User: The target is an acyltransferase from an unclassified Dysgonomonas, possibly just one domain of it.

Target sequence (residues cited without a prefix): MLKKIVKKILGMEAPKPDLTYLQYIDNKGSHLKNGFALRVDIPVPGKKYVTLGKDSMLSGTIVFESEEGHVSIGNESNFSPGALLICRESIIIEDNVFISWGCTICDHGSHSLYYMDRRDDYQVMLDNYKNQRNINIGKDWDTVDVRPVRICSDAWIGMNTVIMQGVTIGRGAIIGANSVIKQDVPEFTIVAGNPAQTVAKLPNI

Starting antibody Fv (heavy chain H: and light chain L:, each numbered sequentially): VH: EVQLQQSGPELVKPGASVKMSCKASGYTFTSYSMHWVKQKPGQGLEWIGYIYPSDNDPKYNEKFKGKATLTSDKSSSTAYMELSSLTSEDSAVYYCARRFVLDYWGQGTLVTVSA VL: DIVMTQSPATLSVTPGDRVSLSCRASQSIMGQLHWYRQKSHESPRLLIKYASTLESGIPSRFSGSGSGSDFTLSINSVEPEDVGVYYCQNSFRFLLTFGSGTKLEIK

Modelled complex:
Amino acid sequence: MLKKIVKKILGMEAPKPDLTYLQYIDNKGSHLKNGFALRVDIPVPGKKYVTLGKDSMLSGTIVFESEEGHVSIGNESNFSPGALLICRESIIIEDNVFISWGCTICDHGSHSLYYMDRRDDYQVMLDNYKNQRNINIGKDWDTVDVRPVRICSDAWIGMNTVIMQGVTIGRGAIIGANSVIKQDVPEFTIVAGNPAQTVAKLPNI
Amino acid sequence: EVQLQQSGPELVKPGASVKMSCKASGYTFTSYSMHWVKQKPGQGLEWIGYIYPSDNDPKYNEKFKGKATLTSDKSSSTAYMELSSLTSEDSAVYYCARRFVLDYWGQGTLVTVSA
Amino acid sequence: DIVMTQSPATLSVTPGDRVSLSCRASQSIMGQLHWYRQKSHESPRLLIKYASTLESGIPSRFSGSGSGSDFTLSINSVEPEDVGVYYCQNSFRFLLTFGSGTKLEIK
């Protein structure tokens, strides 16, 4: 009792999984840890939004902001606490990938570059909230670029990295912590920073 | 309602070029990739490549590099494919289709290469 | 390139039969597998996406299964309208290849 209360006060207690999300997952033997969460803003009955391989460990959060989105996670990959996938089209995480704490991977630009479009988006969200509808129903995506993201096998994504839409992280690539990745990263290459720069090349093994 | 309307059939001579169109409606043209697929008479499907209309960034199946050129026009919501140096092997129906899942298809454009 | 191998090449059935169509990838494609039906003189139509998700508007007699490199499309009670050629397609790493197709015909 006391240990549990102290953890709650300090914010250390992991969120309990919302098991209703299991209907959206095709799981071939991966492990959904206590911190794992799945949010489906516009659910389609019977749709499998997430396909999981074998023996991956999932502790982060996956968010679907469309009816069409899909996330694939392969075998023996690690999806750390505080990591976030935001999907409208497709995010593919292959085998033996390490996604470290606090990473954000998003397959779209989120909002328009023009502030008036963002004001319109907010009014749609506000109206939905006031009428007890999902916040994202009827959002205008006309101004938002959507491009799939792929993280190839054996990649290591350092903590608090942001991966932007349309990026492919090549096999065995290493991304330094706190990086912002806006361009493809070649296989067996270390990049870091914002903007991300090549730090080194690795042996192709 | 998503619709992909393709241009009409083409009868062309060997060595010539042809450019076909795919006009999209019912969705945000610039948000998704547009793909092109070849089907020779009585045969299967062969992926040519795709383009992102937002920045006209095409990608090609290696087999079709140098044969196909993909472009798009945001203002008319239209994707284009040009086939060059035509031979009888290019006689086929060519489809446009949306997204990597290919969830919506045009009706196809028949190209006939005849001497 | 990932080679998609479909079998059988032709399947002759009676209405009401339960049938299974096979699709094998030359390597694991992580459920990035989609199924289409093409009726004579028509464009292909998406049936199943991501190995097992039924596309909106497709009858529930269609289902998909499989993982890794081995996939199956099932029709639990074939109807005459199901005649056509069935293609599998991978989108793994966003490079697309199709199987050679399975022709479904009525005896």
């Amino acid at each position: 009792m006391l240990k549990k209360i102290v953890k709650k006060i300090l914010g250390m207690e992991a969120p309990k999984p919302d098991l209703t999300y299991l209907q959206y997952i095709d799981n071939k033997g991966s492990h959904l840890k206590n911190g794992f969460a799945l949010r489906v803003d516009i659910p389609v009955p019977g749709k499998k939004y997430v396909t999981l391989g074998k023996d991956s460990m999932l502790s982060g959060t996956i968010v679907f902001e469309s009816e069409e989105g899909h996330v694939s996670i392969g075998n023996e990959s690690n999806f750390s606490p505080g990591a976030l996938l935001i999907c409208r089209e497709s995010i593919i995480i292959e085998d033996n990938v390490f996604i470290s704490w606090g990473c954000t991977i998003c397959d779209h630009g989120s909002h328009s570059l023009y502030y008036m479009d963002r004001r319109d988006d907010y009014q749609v969200m506000l109206d939905n909230y006031k009428n007890q509808r999902n916040i994202n129903i009827g959002k205008d995506w006309d101004t938002v670029d959507v491009r799939p993201v792929r993280i190839c096998s054996d990649a290591w994504i350092g903590m608090n990295t942001v991966i932007m839409q349309g990026v492919t992280i090549g096999r065995g690539a290493i991304i330094g912590a706190n990086s912002v990745i806006k361009q493809d990263v070649p296989e067996f290459t270390i990049v870091a920073g914002n903007p991300a720069q090549t730090v080194a090349k690795l042996p192709n093994i | 309602e998503v619709q992909l309307q393709q241009s009409g059939p083409e009868l062309v001579k060997p060595g010539a070029s042809v450019k076909m169109s795919c006009k999209a409606s019912g969705y945000t043209f610039t948000s998704y990739s547009m793909h092109w697929v070849k089907q020779k008479p009585g045969q299967g499907l062969e992926w040519i490549g795709y383009i992102y209309p937002s920045d006209n960034d095409p990608k090609y199946n290696e087999k079709f590099k140098g044969k196909a050129t993909l472009t798009s026009d945001k203002s008319s919501s239209t994707a284009y494919m040009e086939l060059s140096s035509l031979t009888s092997e290019d006689s086929a129906v060519y489809y446009c289709a949306r997204r990597f899942v290919l969830d919506y298809w045009g009706q196809g454009t028949l190209v006939t290469v005849s001497a | 390139d990932i080679v998609m191998t479909q079998s059988p090449a032709t399947l002759s059935v009676t209405p009401g039969d339960r049938v299974s169509l096979s699709c094998r990838a030359s390597q694991s494609i992580m459920g990035q597998l989609h199924w289409y039906r093409q009726k004579s003189h028509e464009s292909p139509r998406l049936l199943i996406k991501y190995a097992s998700t039924l596309e909106s508007g497709i009858p529930s007699r269609f289902s998909g299964s499989g993982s890794g490199s081995d996939f199956t499309l099932s029709i639990n009670s074939v109807e005459p309208e199901d005649v056509g050629v069935y293609y599998c397609q991978n989108s793994f790493r966003f490079l697309l290849t199709f199987g050679s197709g399975t022709k479904l015909e009525i005896k």

All structures and binding outcomes here are computed predictions, not measurements.

The first round combines H:Y52F and H:R99L. H:Y52 packs on R147, while H:R99 lies against E68, hydrogen-bonds to its backbone and forms a salt bridge with E89. What happens?

Expert: Predicted affinity falls sharply, and the starting design remains the current lead. The variant has no reliable pose, so its contacts cannot be read. Losing a positive charge beside acidic residues is a plausible cause, but this round cannot separate the two mutations.

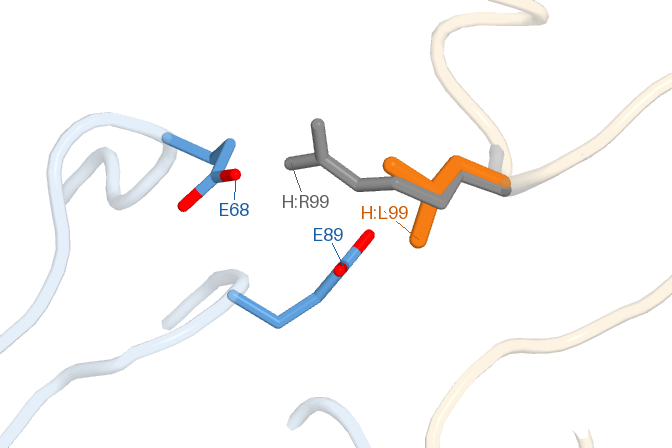
H:R99L near E68 and E89, with the variant overlaid on the earlier pose, the old side chain gray, the new one orange and target residues blue. Dashes in these pictures mark polar contacts in a single prediction; the text counts only contacts that most of the models share.

User: In CDR-L1, L:Q32 hydrogen-bonds to S72 and packs on I92. How does L:Q32N fare?

Expert: It ranks far higher and becomes the current lead. The asparagine only grazes S72 and I92, but across the interface H:S31 gains a backbone hydrogen bond with V146, and H:Y32 trades its packing on E89 for V146. Light-chain contacts with D26 and K28 drop away. The shorter amide may let the whole Fv settle differently.

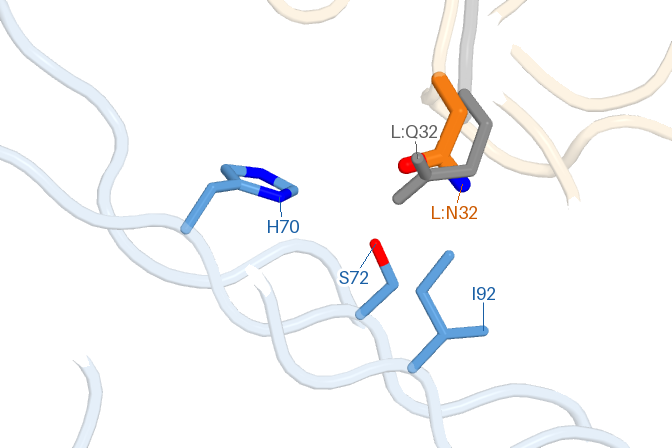
L:Q32N with H70, S72 and I92.

User: H:D55 in CDR-H2 makes a salt bridge with R147. What about H:D55E?

Expert: The mutation is predicted to destabilize the complex and is dropped. Glutamate rests against R147 without forming the bridge. The charge is the same, so the extra methylene probably carries the carboxylate out of position.

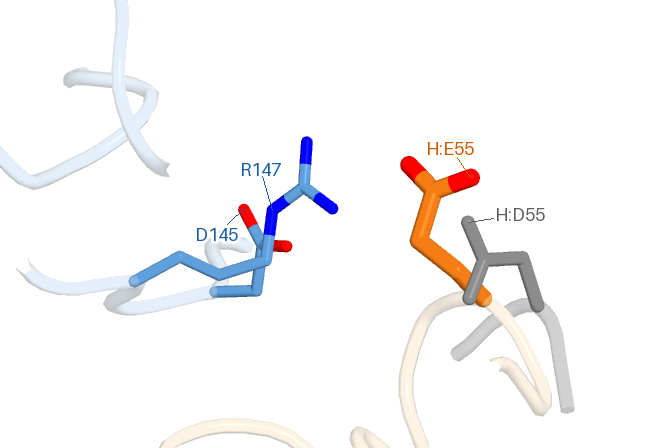
H:D55E beside D145 and R147.

User: In the current lead, H:R99 of CDR-H3 packs against and forms salt bridges with both E68 and E89. What does H:R99H do?

Expert: Predicted affinity drops steeply, so arginine stays. No dependable pose emerges for the variant. Histidine is shorter and mostly uncharged at neutral pH, which likely makes it a poor partner for these glutamates.

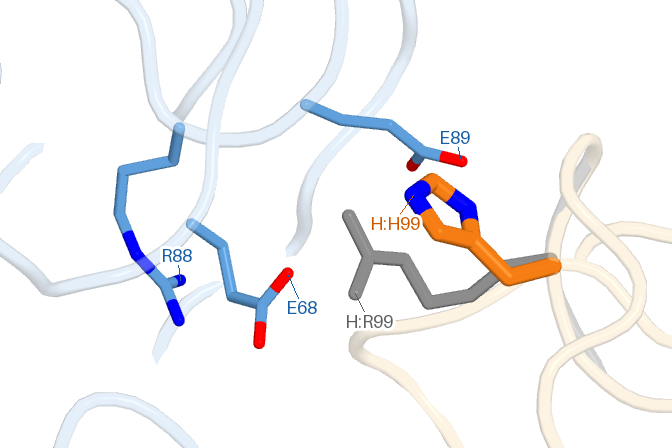
H:R99H overlaid on the earlier pose, with E68, R88 and E89.

User: L:R93 in CDR-L3 forms a salt bridge with E94, but also packs on the like-charged R150. Suppose we reverse its charge with L:R93D?

Expert: That ranks lower and is set aside. Aspartate hardly reaches R150 and loses the bridge to E94. New contacts elsewhere, including a salt bridge from H:R98 to E68, do not compensate. Arginine's reach and its pairing with E94 seem to outweigh any repulsion from R150.

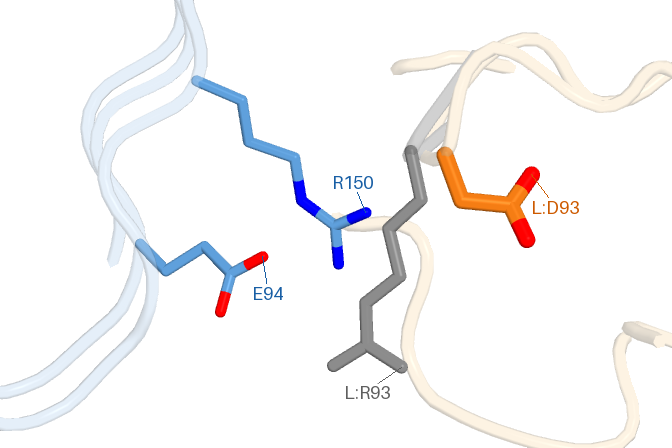
L:R93D with E94 and R150.

User: Next is L:T53N in CDR-L2, where threonine packs on K47 and hydrogen-bonds to the backbone of K48.

Expert: Predicted affinity rises, making this the current lead. Asparagine keeps both interactions and also packs on K48. Its amide, reaching a little farther than threonine's hydroxyl, probably fits this lysine-bearing loop more closely.

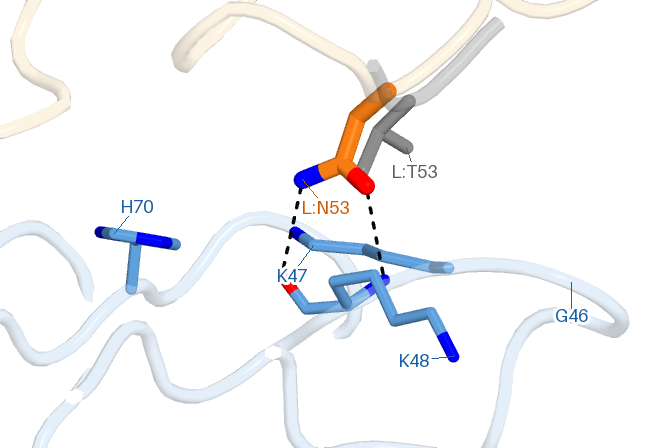
L:T53N with G46, K47, K48 and H70.

User: H:Y52 in CDR-H2 still packs on R147. What is the effect of H:Y52I?

Expert: It is predicted to destabilize the complex greatly, so tyrosine is retained. Isoleucine also touches R147, but CDR-H1 rearranges, losing hydrogen bonds to D142, V144 and V146 and making others to W141, R88 and S66. A flat aromatic ring may support the arginine, and with it the heavy chain's placement, in a way a branched side chain cannot.

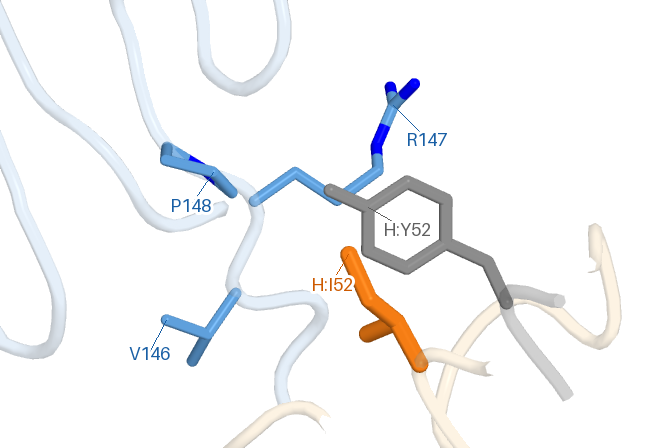
H:Y52I with V146, R147 and P148.

User: L:M30 in CDR-L1 lies on S72, I73 and I92. How does L:M30I compare?

Expert: It ranks higher and takes over as the current lead. Isoleucine packs on T51, S72, I73 and G74, while neighboring L:N32 now packs on I92. A compact, less flexible hydrophobic side chain appears to suit this strand surface.

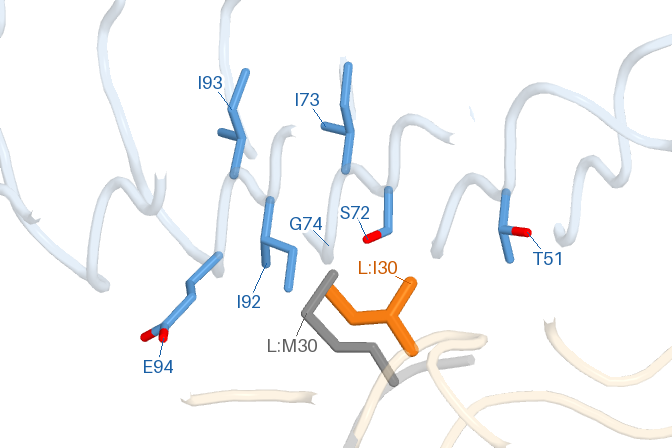
L:M30I among T51, S72, I73, G74, I92, I93 and E94.

User: L:N32 now hydrogen-bonds to S72 and packs on I92. What if L:N32Q restores glutamine?

Expert: Predicted affinity falls, and asparagine stays. Glutamine makes the same contacts, so those do not explain the result. Nearby, L:I30 gains a backbone hydrogen bond to S72 but loses T51, suggesting that the longer amide shifts the loop. Both comparisons at this position favor the shorter residue.

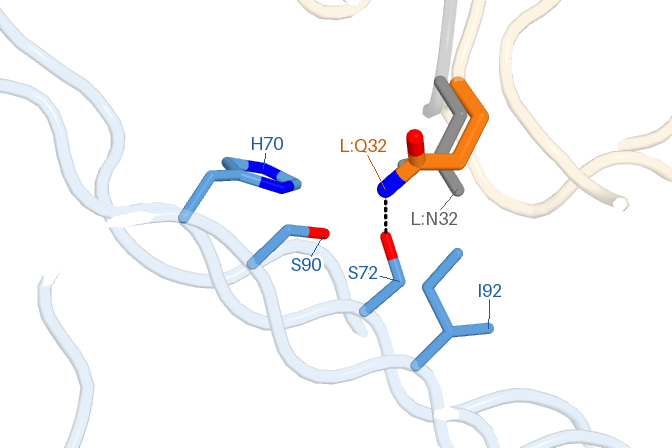
L:N32Q with H70, S72, S90 and I92.

User: At this stage H:R99 packs on E68 and E89 and forms a salt bridge with E89. What does H:R99H do in this background?

Expert: The variant ranks far below the current lead and is discarded. Histidine packs on and hydrogen-bonds to E89, but the salt bridge and the E68 contact are gone. CDR-H1 also loses its hold on V144 and V146. Added hydrogen bonds from H:Y32 to E68 and H:Y52 to E89 apparently cannot replace a long, positive side chain.

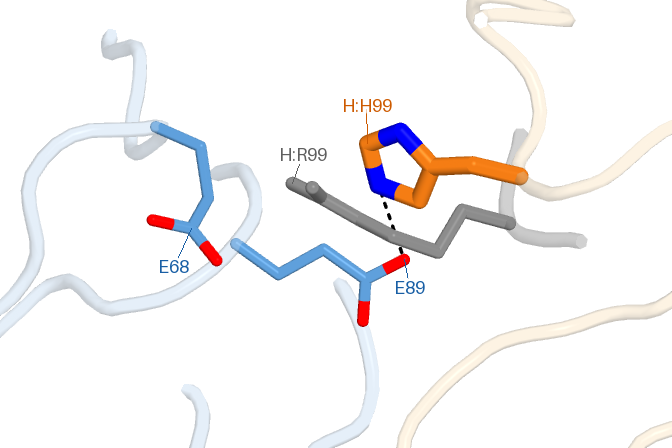
H:R99H beside E68 and E89.

User: Its neighbor H:F100 packs on P148. What about H:F100W?

Expert: Predicted affinity is essentially unchanged, so phenylalanine remains. Tryptophan keeps the P148 contact and adds a backbone hydrogen bond to E89. Either aromatic ring seems sufficient to cover the proline.

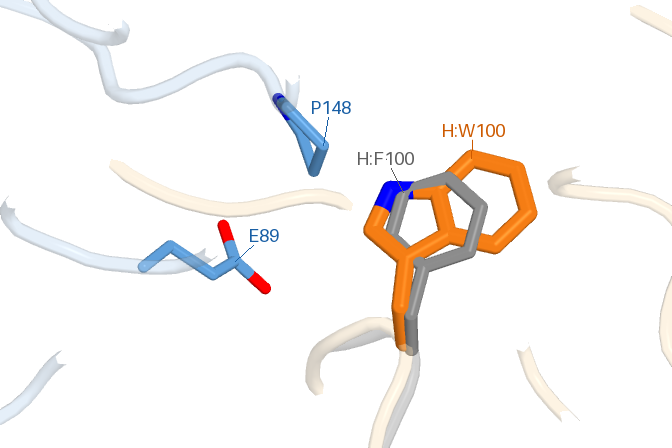
H:F100W with E89 and P148.

User: L:F92 in CDR-L3 packs on I92 and E94. How does L:F92E turn out?

Expert: It ranks about level with the current lead and is not adopted. Glutamate retains the packing and gains a salt bridge and a backbone hydrogen bond with R150. It also brings negative charge close to E94, which may cancel the benefit.

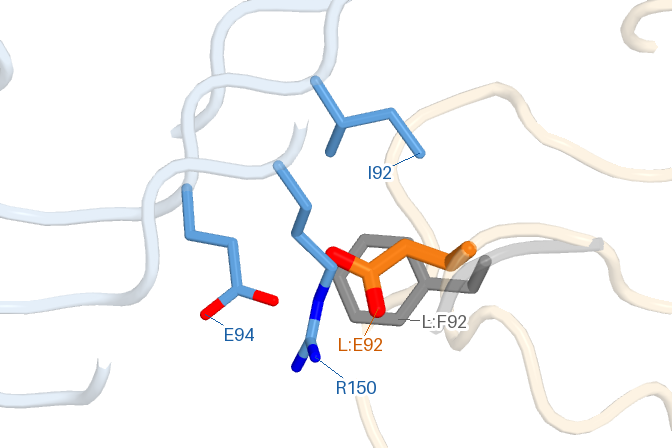
L:F92E with I92, E94 and R150.

User: L:S52 in CDR-L2 only brushes K48. What comes of L:S52F?

Expert: The predicted stability of the complex holds steady, and serine stays. Phenylalanine packs on D26 and K48, but a hydrophobic ring probably gains little from lying on charged residues.

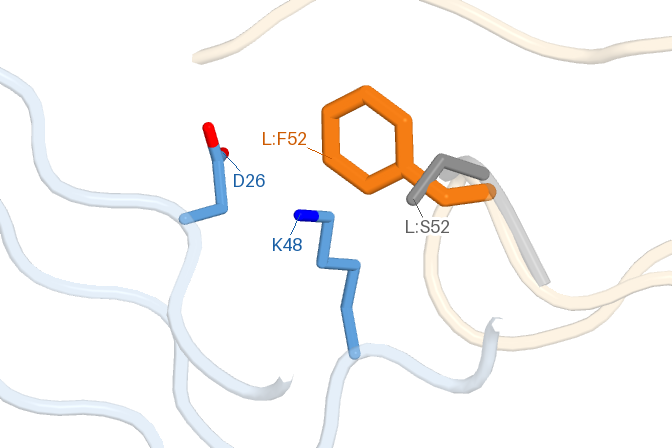
L:S52F with D26 and K48.

User: H:S54 in CDR-H2 hydrogen-bonds to D145 and R147. What does H:S54A do?

Expert: Predicted affinity barely moves, and the current lead stands. Alanine loses these bonds and scarcely contacts either residue. They may be worth little because water can satisfy the same polar groups.

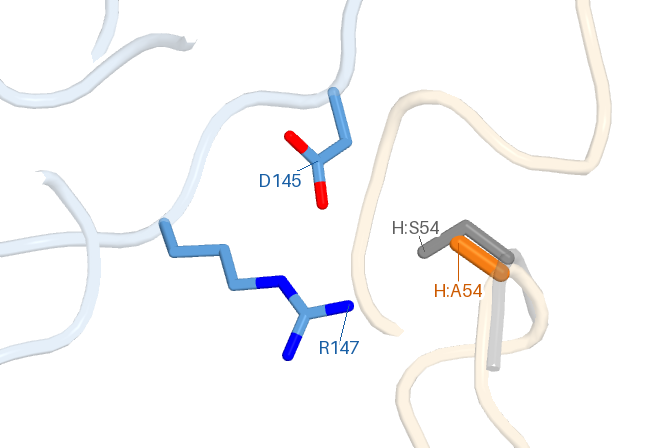
H:S54A beside D145 and R147.

User: Now H:S33M and L:S91N come together. H:S33 in CDR-H1 has no consistent target contact, and L:S91 in CDR-L3 just skims I92.

Expert: The pair is predicted to stabilize the complex, and both enter the current lead. H:M33 packs on P148, while L:N91 still only skims I92. H:F100 gains packing on E89 and S90, and L:R93 a backbone hydrogen bond to R150, though H:S31 loses its bond to V144. Fuller packing around P148 is a plausible reason, but neither mutation is tested alone, so neither can take the credit.

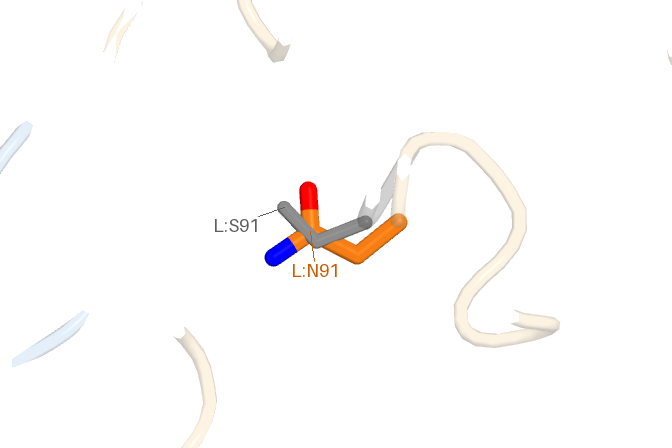
L:S91N, with no target residue near enough to be drawn.

User: L:F94 in CDR-L3 packs on I92, P148, V149 and R150. What follows from L:F94I?

Expert: The ranking is about the same, so phenylalanine is kept. Isoleucine packs only on R150, while L:N91 and L:F92 gain backbone hydrogen bonds to that arginine. This adjustment of the loop may offset the lost hydrophobic contact.

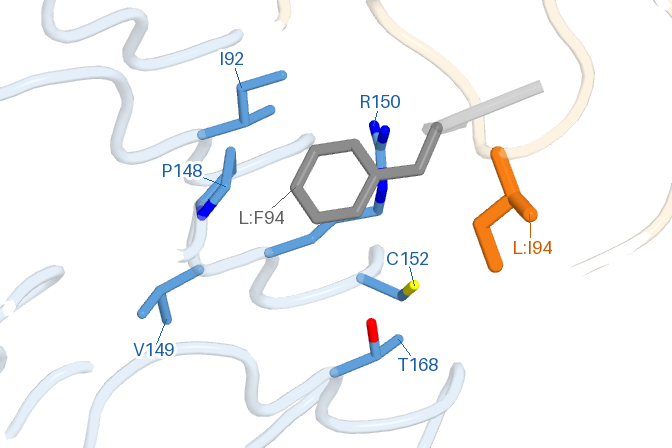
L:F94I with I92, P148, V149, R150, C152 and T168.

User: Which design comes out best overall, and what does this target want from a binder?

Expert: The best design carries L:Q32N, L:T53N, L:M30I, H:S33M and L:S91N. It ranks far above the start and has a confidently predicted interface.

Final sequence: VH: EVQLQQSGPELVKPGASVKMSCKASGYTFTSYMMHWVKQKPGQGLEWIGYIYPSDNDPKYNEKFKGKATLTSDKSSSTAYMELSSLTSEDSAVYYCARRFVLDYWGQGTLVTVSA VL: DIVMTQSPATLSVTPGDRVSLSCRASQSIIGNLHWYRQKSHESPRLLIKYASNLESGIPSRFSGSGSGSDFTLSINSVEPEDVGVYYCQNNFRFLLTFGSGTKLEIK

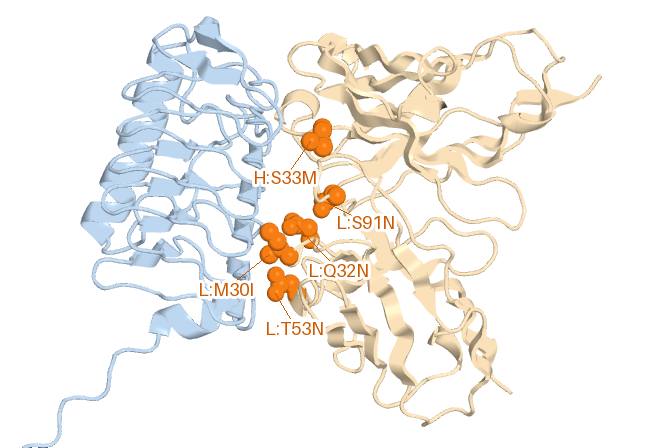
The whole final complex, with the target pale blue, the binder pale orange and side chains that differ from the start as orange spheres.

On the heavy chain, the predictions favor arginine at H:99 against E68 and E89. Around R147 they favor tyrosine at H:52 and a short acid at H:55, with H:D57 supplying another, untested salt bridge. P148 is covered by an aromatic residue at H:100 and by H:M33, whose benefit is seen only together with L:N91.

On the light chain, they favor compact side chains near S72: hydrophobic isoleucine at L:30 and a short amide at L:32. Asparagine at L:53 suits K47 and K48, and arginine is preferred to aspartate at L:93, beside E94 and R150. H:54, L:52, L:92 and L:94 tolerate the substitutions tried, with no predicted gain.

Above all, the predictions argue against histidine at H:99 and isoleucine at H:52. They also disfavor lengthening H:D55 or L:N32, even when the chemical group stays the same.